A binder for this phage protein has to recognize a surface of mixed chemistry. Its helices present aliphatic and aromatic side chains among acidic and basic ones, and the chain shown ends in a highly charged loop. Covering the nonpolar groups is generally favorable, but any polar group buried along with them needs a partner to replace the water it loses.

The target sequence, which may be a single domain of the protein, was: MTKFSLIPNPTFSATASIPRAGAEDGKLTFTFRHKTLEELRAMDERLQKAAEGKKAIVEPQADYLMEIVEGWALPDEFTRDNVIVLLQNYPRAFDSIGLAYTKELMGMREKN

The starting binder, an antibody Fv, was: VH: QITLKESGPTLVKPTQTLTLTCTFSGFELDDILEEFSWIRQPPGKALEWLASINFLSFKEYNPSLKSRLTVTKDTSKNQVVLTMTNMDPVDTATYYCARQEDNLFDYWGQGTLVTVSS VL: DIQMTQSPSSLSTSVGDRVTITCRASQDIDDDLAWYQQKPGKAPKLLIYDADNLFSGVASRFSGSGSGTDFTFTISSLQPEDVATYFCQQYDSTPLTFGQGTKLEIK

Backbone model:
Amino acid sequence: MTKFSLIPNPTFSATASIPRAGAEDGKLTFTFRHKTLEELRAMDERLQKAAEGKKAIVEPQADYLMEIVEGWALPDEFTRDNVIVLLQNYPRAFDSIGLAYTKELMGMREKN
Amino acid sequence: QITLKESGPTLVKPTQTLTLTCTFSGFELDDILEEFSWIRQPPGKALEWLASINFLSFKEYNPSLKSRLTVTKDTSKNQVVLTMTNMDPVDTATYYCARQEDNLFDYWGQGTLVTVSS
Amino acid sequence: DIQMTQSPSSLSTSVGDRVTITCRASQDIDDDLAWYQQKPGKAPKLLIYDADNLFSGVASRFSGSGSGTDFTFTISSLQPEDVATYFCQQYDSTPLTFGQGTKLEIK
Repeated sequence: MTKFSLIPNPTFSATASIPRAGAEDGKLTFTFRHKTLEELRAMDERLQKAAEGKKAIVEPQADYLMEIVEGWALPDEFTRDNVIVLLQNYPRAFDSIGLAYTKELMGMREKN
Repeated sequence: QITLKESGPTLVKPTQTLTLTCTFSGFELDDILEEFSWIRQPPGKALEWLASINFLSFKEYNPSLKSRLTVTKDTSKNQVVLTMTNMDPVDTATYYCARQEDNLFDYWGQGTLVTVSS
Repeated sequence: DIQMTQSPSSLSTSVGDRVTITCRASQDIDDDLAWYQQKPGKAPKLLIYDADNLFSGVASRFSGSGSGTDFTFTISSLQPEDVATYFCQQYDSTPLTFGQGTKLEIK
């Protein structure tokens, strides 16, 4: 199962480092869905439009995460409501998760 | 030919919010895997990295300033926007936007000097 | 945060001289170091990446070396147009950090 294929595996895992108030970053591993660059561009456009003119963007961000994430390494069930709980409690989580996704998708290696 | 141009106020008062816009030409933000950063240089001092935004609009902020910074991208206008709250005279600096490739800054705007004083 | 310390802070020398500037990282950064040139009133220009690789279009008199924590930037034969401030940048980890710079002048 190591042969190169034109169509990649539908999922991959990566760990996000999520900032926490008064503590070191929390490590949270996600199972991500593979997306083409075209799909990602379309998703980014939808997020921009859904967040346009709004001050609270947690709902559009949760919708974005539901599209790229299949599951997480938490005992809590992976659901849209629980993703919103995560985003409400950890204001920098959205970007941290997205950075982990992007880095793994593009094959960038962490040097530290 | 790739160019970057910073625009925004050159004078702000303490406690005000600074908004700077970087406009790109010579490529489209959505056509390539472009990452962009904001970097500032106080007069006579070292450059300081402020924030980066990648091609999917995910952001990374300098931890020392993260509570004051917001970076956004508008692909329809070929723009990246920096917002910095609660400005103080120590924030007086030339502000640059730069294209980032593998955390290297190969194209820079000309910079805009922002002075913070009452 | 990774601190970058440059030496010397300024340097005055003659056209044709060999120029050497050093940069020290507060922790191991492998070879994730870049060198930039900044002329007065201008934005920085990338010269060297990965410690020793010359960026496209950069004159061959510029070179770099080092790995880990100690890095050296060299101009083999100083030209009049090389008057500028030179600084290093580490990109091993964020926050991305820069050296304070070395101001180079001609006697």

Residues are numbered sequentially along each chain rather than by an antibody convention, and those of the binder are marked heavy or light. All structures and binding outcomes here were computed predictions, and none was measured in an experiment.

## Variant 1: heavy Phe58Tyr

Heavy Phe58Tyr added a hydroxyl to a CDR-H2 ring that rested against target Tyr64, Phe94, Gly98 and Leu99. The variant was predicted to bind far more weakly than the starting design. No reliable arrangement of the complex emerged, so the new contacts were unknown, but the hydroxyl may have lacked room in these largely nonpolar surroundings.

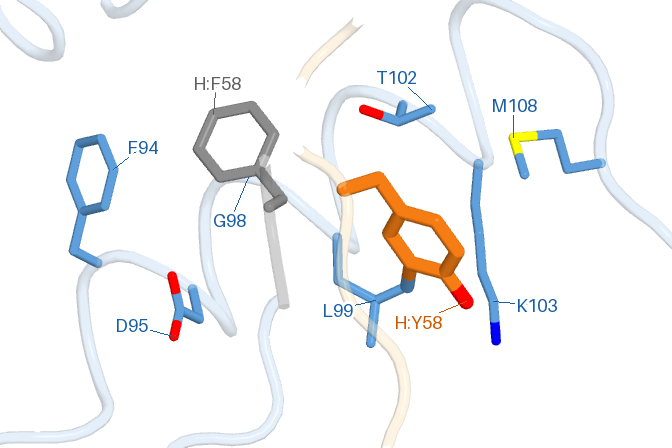
Heavy Phe58Tyr is shown with the old side chain in gray, the new one in orange, and target residues including Phe94, Gly98 and Leu99 in blue. These views use one predicted model apiece and draw its polar contacts as dashes; only those that persist from model to model count as bonds in the text.

## Variant 2: heavy Phe58Pro

Heavy Phe58Pro took the same aromatic ring away from target Tyr64, Phe94, Gly98 and Leu99. The modelled complex was much looser than that of the starting design, and its geometry was uncertain. Proline offers less surface than phenylalanine and restricts the backbone, and either property could have been responsible.

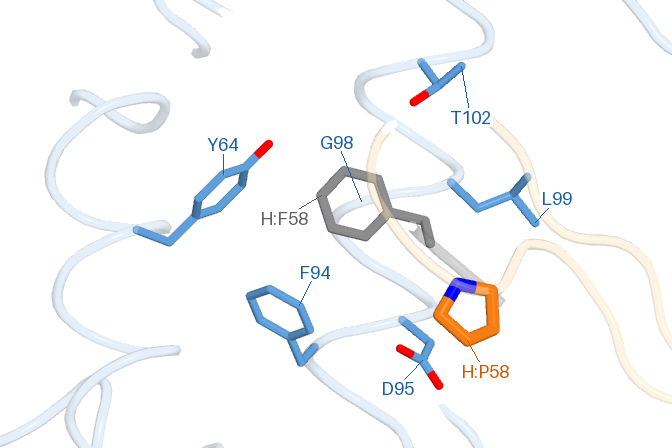
Heavy Phe58Pro is shown near target Tyr64, Phe94, Gly98 and Leu99.

## Variant 3: heavy Lys59Asn/light Ser93Leu

This variant combined heavy Lys59Asn in CDR-H2 with light Ser93Leu in CDR-L3. The lysine lay against target Asp95, forming a salt bridge and a backbone hydrogen bond, whereas the serine had no lasting contact with the target. Together the mutations were expected to lower affinity sharply, and the starting design was retained. The binder could not be placed with confidence. Loss of the ion pair was a plausible cause, although the effects of the two mutations could not be separated.

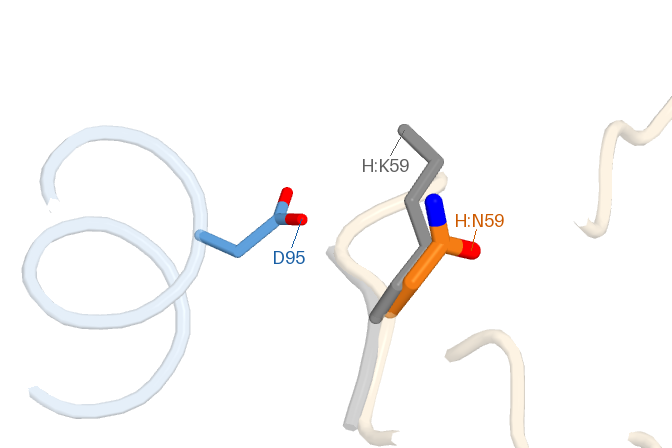
Heavy Lys59Asn is shown with target Asp95.

## Variant 4: heavy Asn54His

Heavy Asn54His replaced a CDR-H2 residue that only grazed target Leu99 and Thr102. Applied to the starting design, the mutation was predicted to favor binding, and this variant became the best design so far. The histidine packed against target Leu99, while heavy Leu33 lost its contact with target Met106. The flat imidazole ring probably covered the leucine better than the smaller amide had.

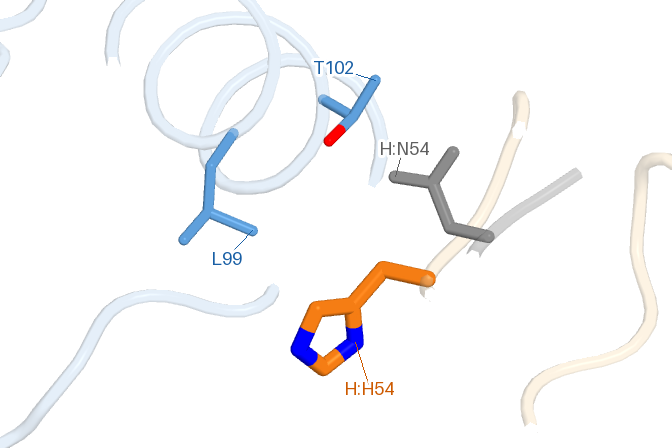
Heavy Asn54His is shown beside target Leu99 and Thr102.

## Variant 5: heavy Leu56Tyr/Asp102Ser

Heavy Leu56Tyr/Asp102Ser altered a CDR-H2 leucine that touched target Leu40 and Thr102, and a CDR-H3 aspartate that brushed target Met108. With this pair, computed binding came out far weaker than for the best design so far. There was no dependable structure to inspect. Tyrosine may have been too bulky or polar for the leucine's place, but a cost from losing the aspartate could not be excluded.

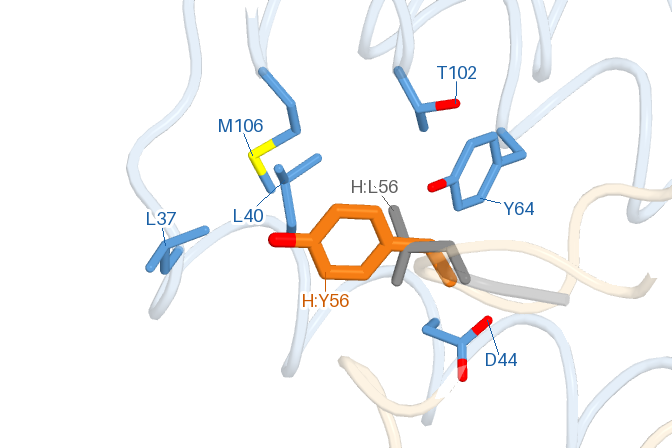
Heavy Leu56Tyr is shown among target Leu37, Leu40, Asp44, Thr102 and Met106.

## Variant 6: heavy Leu33Gly

Heavy Leu33Gly removed a CDR-H1 side chain that no longer made consistent contact with the target. The variant was predicted to bind more weakly than the best design so far. Glycine likewise had no regular partner, although heavy Asp31 came against target Asp44. The approach of like charges or a more flexible loop might have been costly, but the contacts did not settle the matter.

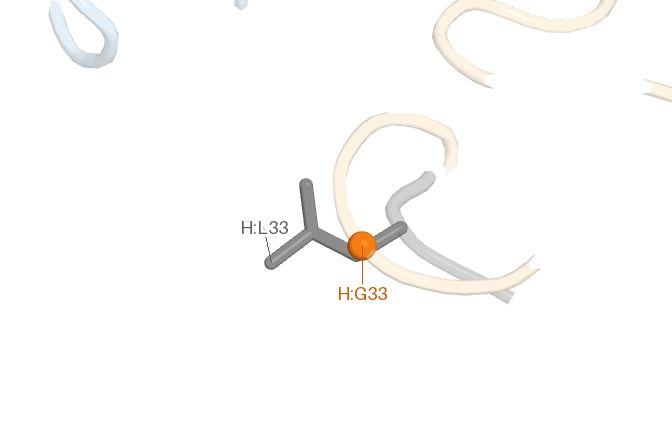
Heavy Leu33Gly is shown with no target residue near enough to be drawn.

## Variant 7: heavy Phe58Tyr

Heavy Phe58Tyr was next made in the design carrying heavy His54, where the phenyl ring touched target Thr102 as well as Tyr64, Phe94, Gly98 and Leu99. The predicted complex was far looser than with the best design so far. Again no trustworthy binding geometry was found, which suggested that the histidine had done nothing to accommodate the hydroxyl.

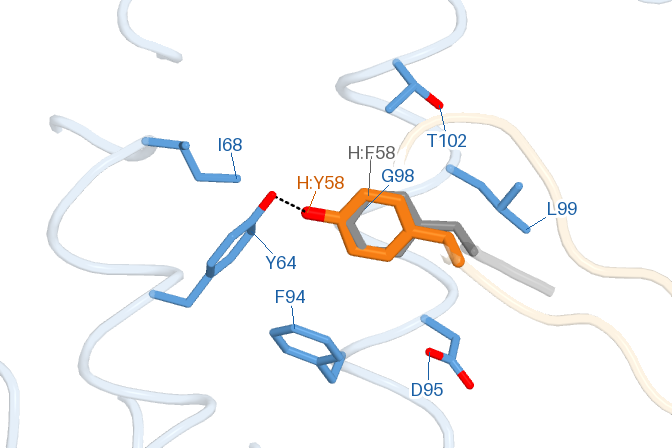
Heavy Phe58Tyr is shown with target Tyr64, Ile68, Phe94, Gly98, Leu99 and Thr102.

## Variant 8: heavy Ile32Pro

Heavy Ile32Pro changed a CDR-H1 residue that leaned on target Arg41. The mutation was expected to lower affinity relative to the best design so far. Proline kept that contact and also reached target Asp44, so lost contacts did not explain the result. Its ring may have imposed a less suitable shape on the loop.

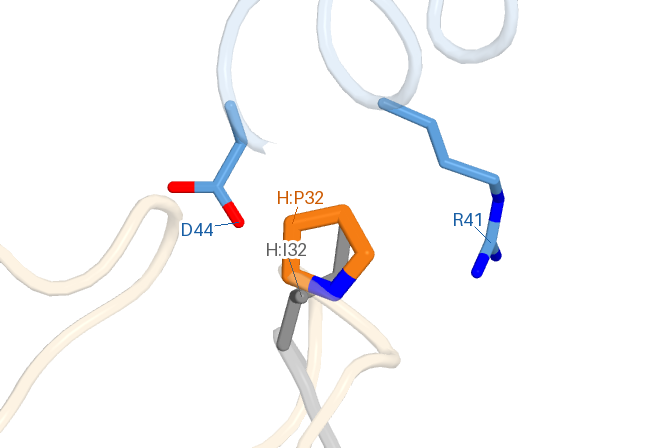
Heavy Ile32Pro is shown beside target Arg41 and Asp44.

## Variant 9: heavy Phe55Trp

Heavy Phe55Trp enlarged a CDR-H2 ring that lay across target Leu37, Leu40, Thr102 and Met106. Applied to the best design so far, it was roughly neutral for predicted binding and was not carried forward. Tryptophan retained only the contact with target Met106, while heavy Ile32 gained one with target Leu40. Apparently the phenylalanine's wider packing was dispensable, or the isoleucine compensated for it.

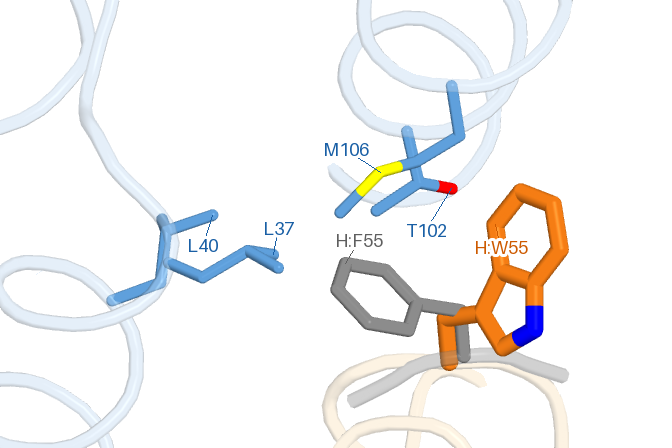
Heavy Phe55Trp is shown with target Leu37, Leu40, Thr102 and Met106.

## Variant 10: heavy Asn103Gly

Heavy Asn103Gly removed a CDR-H3 side chain with no persistent partner on the target. With this mutation, modelled binding came out weaker than for the best design so far. Glycine found no such partner either, leaving the result unexplained by contacts. Greater backbone freedom could have made the loop more costly to order.

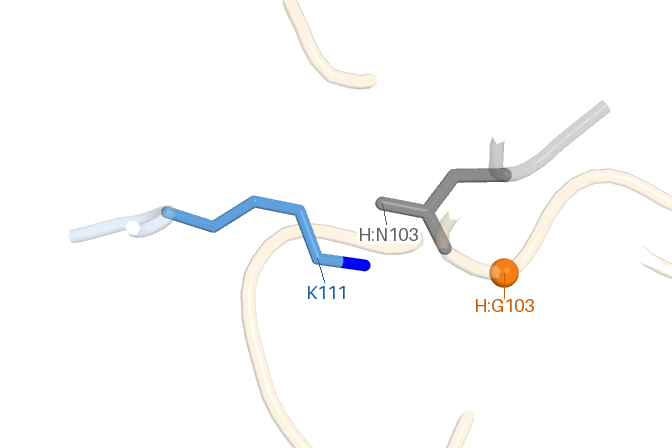
Heavy Asn103Gly is shown with target Lys111.

## Variant 11: heavy Phe55Leu/light Asp32Phe

Heavy Phe55Leu shrank the side chain that touched target Leu37, Leu40, Thr102 and Met106, and light Asp32Phe replaced a CDR-L1 residue in only glancing contact with target Lys111. The variant was predicted to bind more strongly than the best design so far, and both mutations were carried forward.

Heavy Leu55 still met target Thr102 and Met106, and heavy Ile32 again picked up target Leu40. Light Phe32 lay along target Arg109, Glu110 and Lys111, while light Asp50 gained a salt bridge to target Arg109. Long charged side chains have methylene groups on which an aromatic ring can rest, and such packing may have helped here. Neither mutation was tested alone, however.

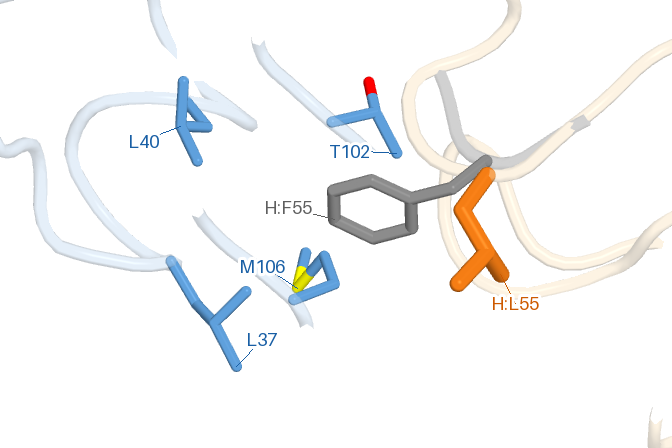
Heavy Phe55Leu is shown among target Leu37, Leu40, Thr102 and Met106.

## Variant 12: heavy Phe58Tyr

Heavy Phe58Tyr was introduced into the updated design, whose phenylalanine contacted target Tyr64, Phe94, Gly98 and Leu99. The computed complex was much looser than with the best design so far. This time the new contacts could be read. The tyrosine formed a hydrogen bond to target Tyr64 and packed against target Tyr64, Phe94 and Gly98, but no longer against Leu99. The new bond presumably failed to repay the altered packing and the desolvation of the hydroxyl.

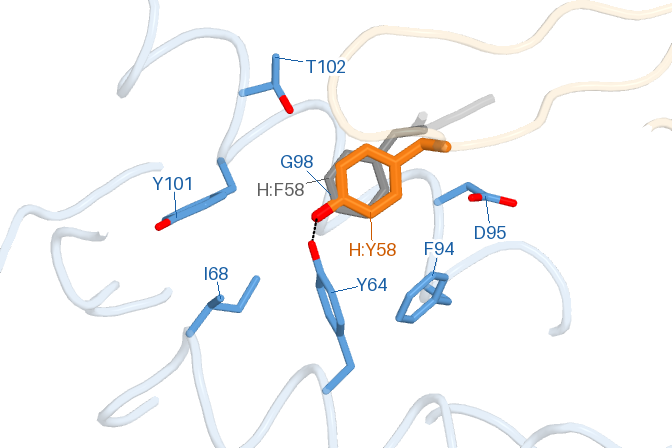
Heavy Phe58Tyr is shown near target Tyr64, Phe94, Gly98 and Tyr101.

## Variant 13: heavy Tyr61Arg

Heavy Tyr61Arg replaced a CDR-H2 tyrosine that rested on target Arg92. The mutation was expected to leave affinity about unchanged, and the best design so far stayed as it was. The new arginine stood close to the like charge of target Arg92, and the backbone hydrogen bond between that residue and heavy framework Lys66 disappeared. These contacts probably contributed little, and solvent may have screened the repulsion.

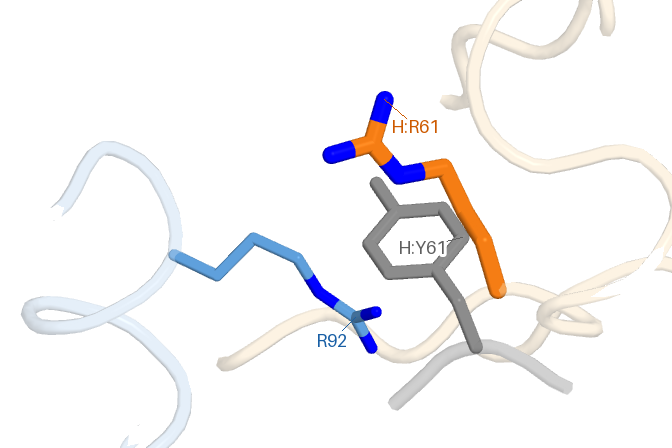
Heavy Tyr61Arg is shown beside target Arg92.

## Variant 14: light Asp30Leu

Light Asp30Leu exchanged a CDR-L1 aspartate, which lay against target Lys111, for a nonpolar residue of similar shape. Applied to the best design so far, it favored predicted binding and was kept.

The leucine packed against target Asn112, which also gained a backbone hydrogen bond with light Asp28. Target Lys111 acquired a salt bridge with heavy Asp102 and a backbone hydrogen bond with light Tyr91. Replacing the aspartate seemed to let the target's terminal loop settle among better partners, so part of the benefit was probably indirect.

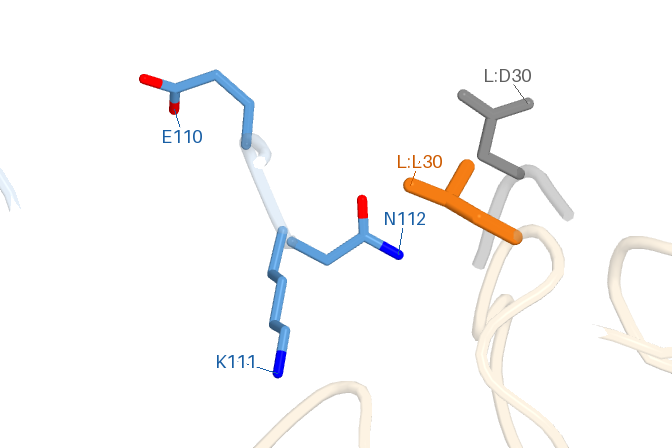
Light Asp30Leu is shown with target Glu110, Lys111 and Asn112.

## Variant 15: heavy Asp30Ser/Phe58Tyr

Heavy Asp30Ser/Phe58Tyr changed a CDR-H1 aspartate without stable target contact, together with the ring that met target Tyr64, Phe94, Gly98 and Leu99. With both mutations, predicted binding came out far weaker than for the best design so far, and the binder's placement was unreliable. Tyrosine was the likelier cause, given its behavior alone, while the serine's effect remained unknown.

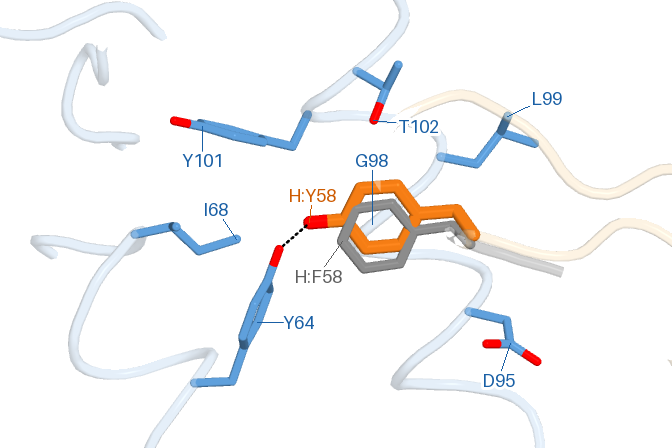
Heavy Phe58Tyr is shown among target Tyr64, Asp95, Gly98, Leu99 and Thr102.

## The resulting design

The best design overall was variant 14, which carried heavy Asn54His/Phe55Leu and light Asp30Leu/Asp32Phe. It was predicted to bind far better than the starting design, and its interface was modelled with confidence.

Its sequence was: VH: QITLKESGPTLVKPTQTLTLTCTFSGFELDDILEEFSWIRQPPGKALEWLASIHLLSFKEYNPSLKSRLTVTKDTSKNQVVLTMTNMDPVDTATYYCARQEDNLFDYWGQGTLVTVSS VL: DIQMTQSPSSLSTSVGDRVTITCRASQDILDFLAWYQQKPGKAPKLLIYDADNLFSGVASRFSGSGSGTDFTFTISSLQPEDVATYFCQQYDSTPLTFGQGTKLEIK

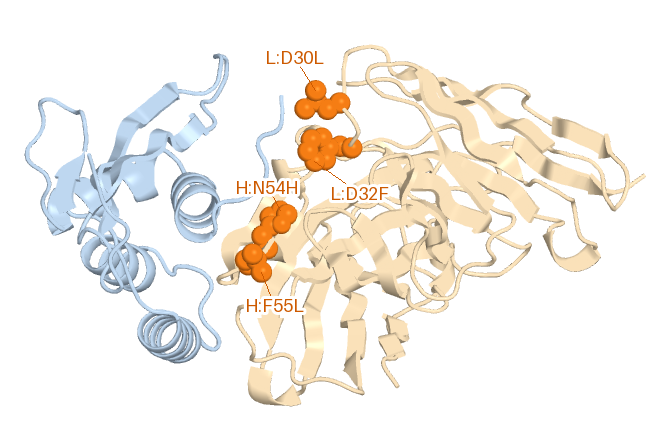
The whole final complex is shown with the target in pale blue, the binder in pale orange, and the side chains that differ from the start as orange spheres.

## What the predictions favored

On the target's helices, CDR-H2 carried much of the interface. The predictions favored phenylalanine at heavy 58 against target Tyr64, Phe94, Gly98 and Leu99, and histidine over asparagine at heavy 54. They also supported keeping heavy Leu56 against target Leu40 and Thr102, and heavy Lys59 beside target Asp95, although each was changed only as part of a pair. Heavy Ser57 hydrogen-bonded to target Asp44 but was never varied. Heavy 55 accommodated hydrophobic side chains of different sizes, and heavy 61 accepted tyrosine or arginine.

At the target's terminal loop, the favored designs combined nonpolar packing with nearby ion pairs. Light Leu30 and Phe32, the latter introduced with heavy Leu55, supplied the packing. Light Asp31 and Asp50 paired with target Arg109, and heavy Asp102 with target Lys111.

The predictions argued most strongly against tyrosine or proline at heavy 58, even when tyrosine made a hydrogen bond. They also disfavored proline at heavy 32 and glycine at heavy 33 or 103, where the original residues may have helped to hold the loops in shape.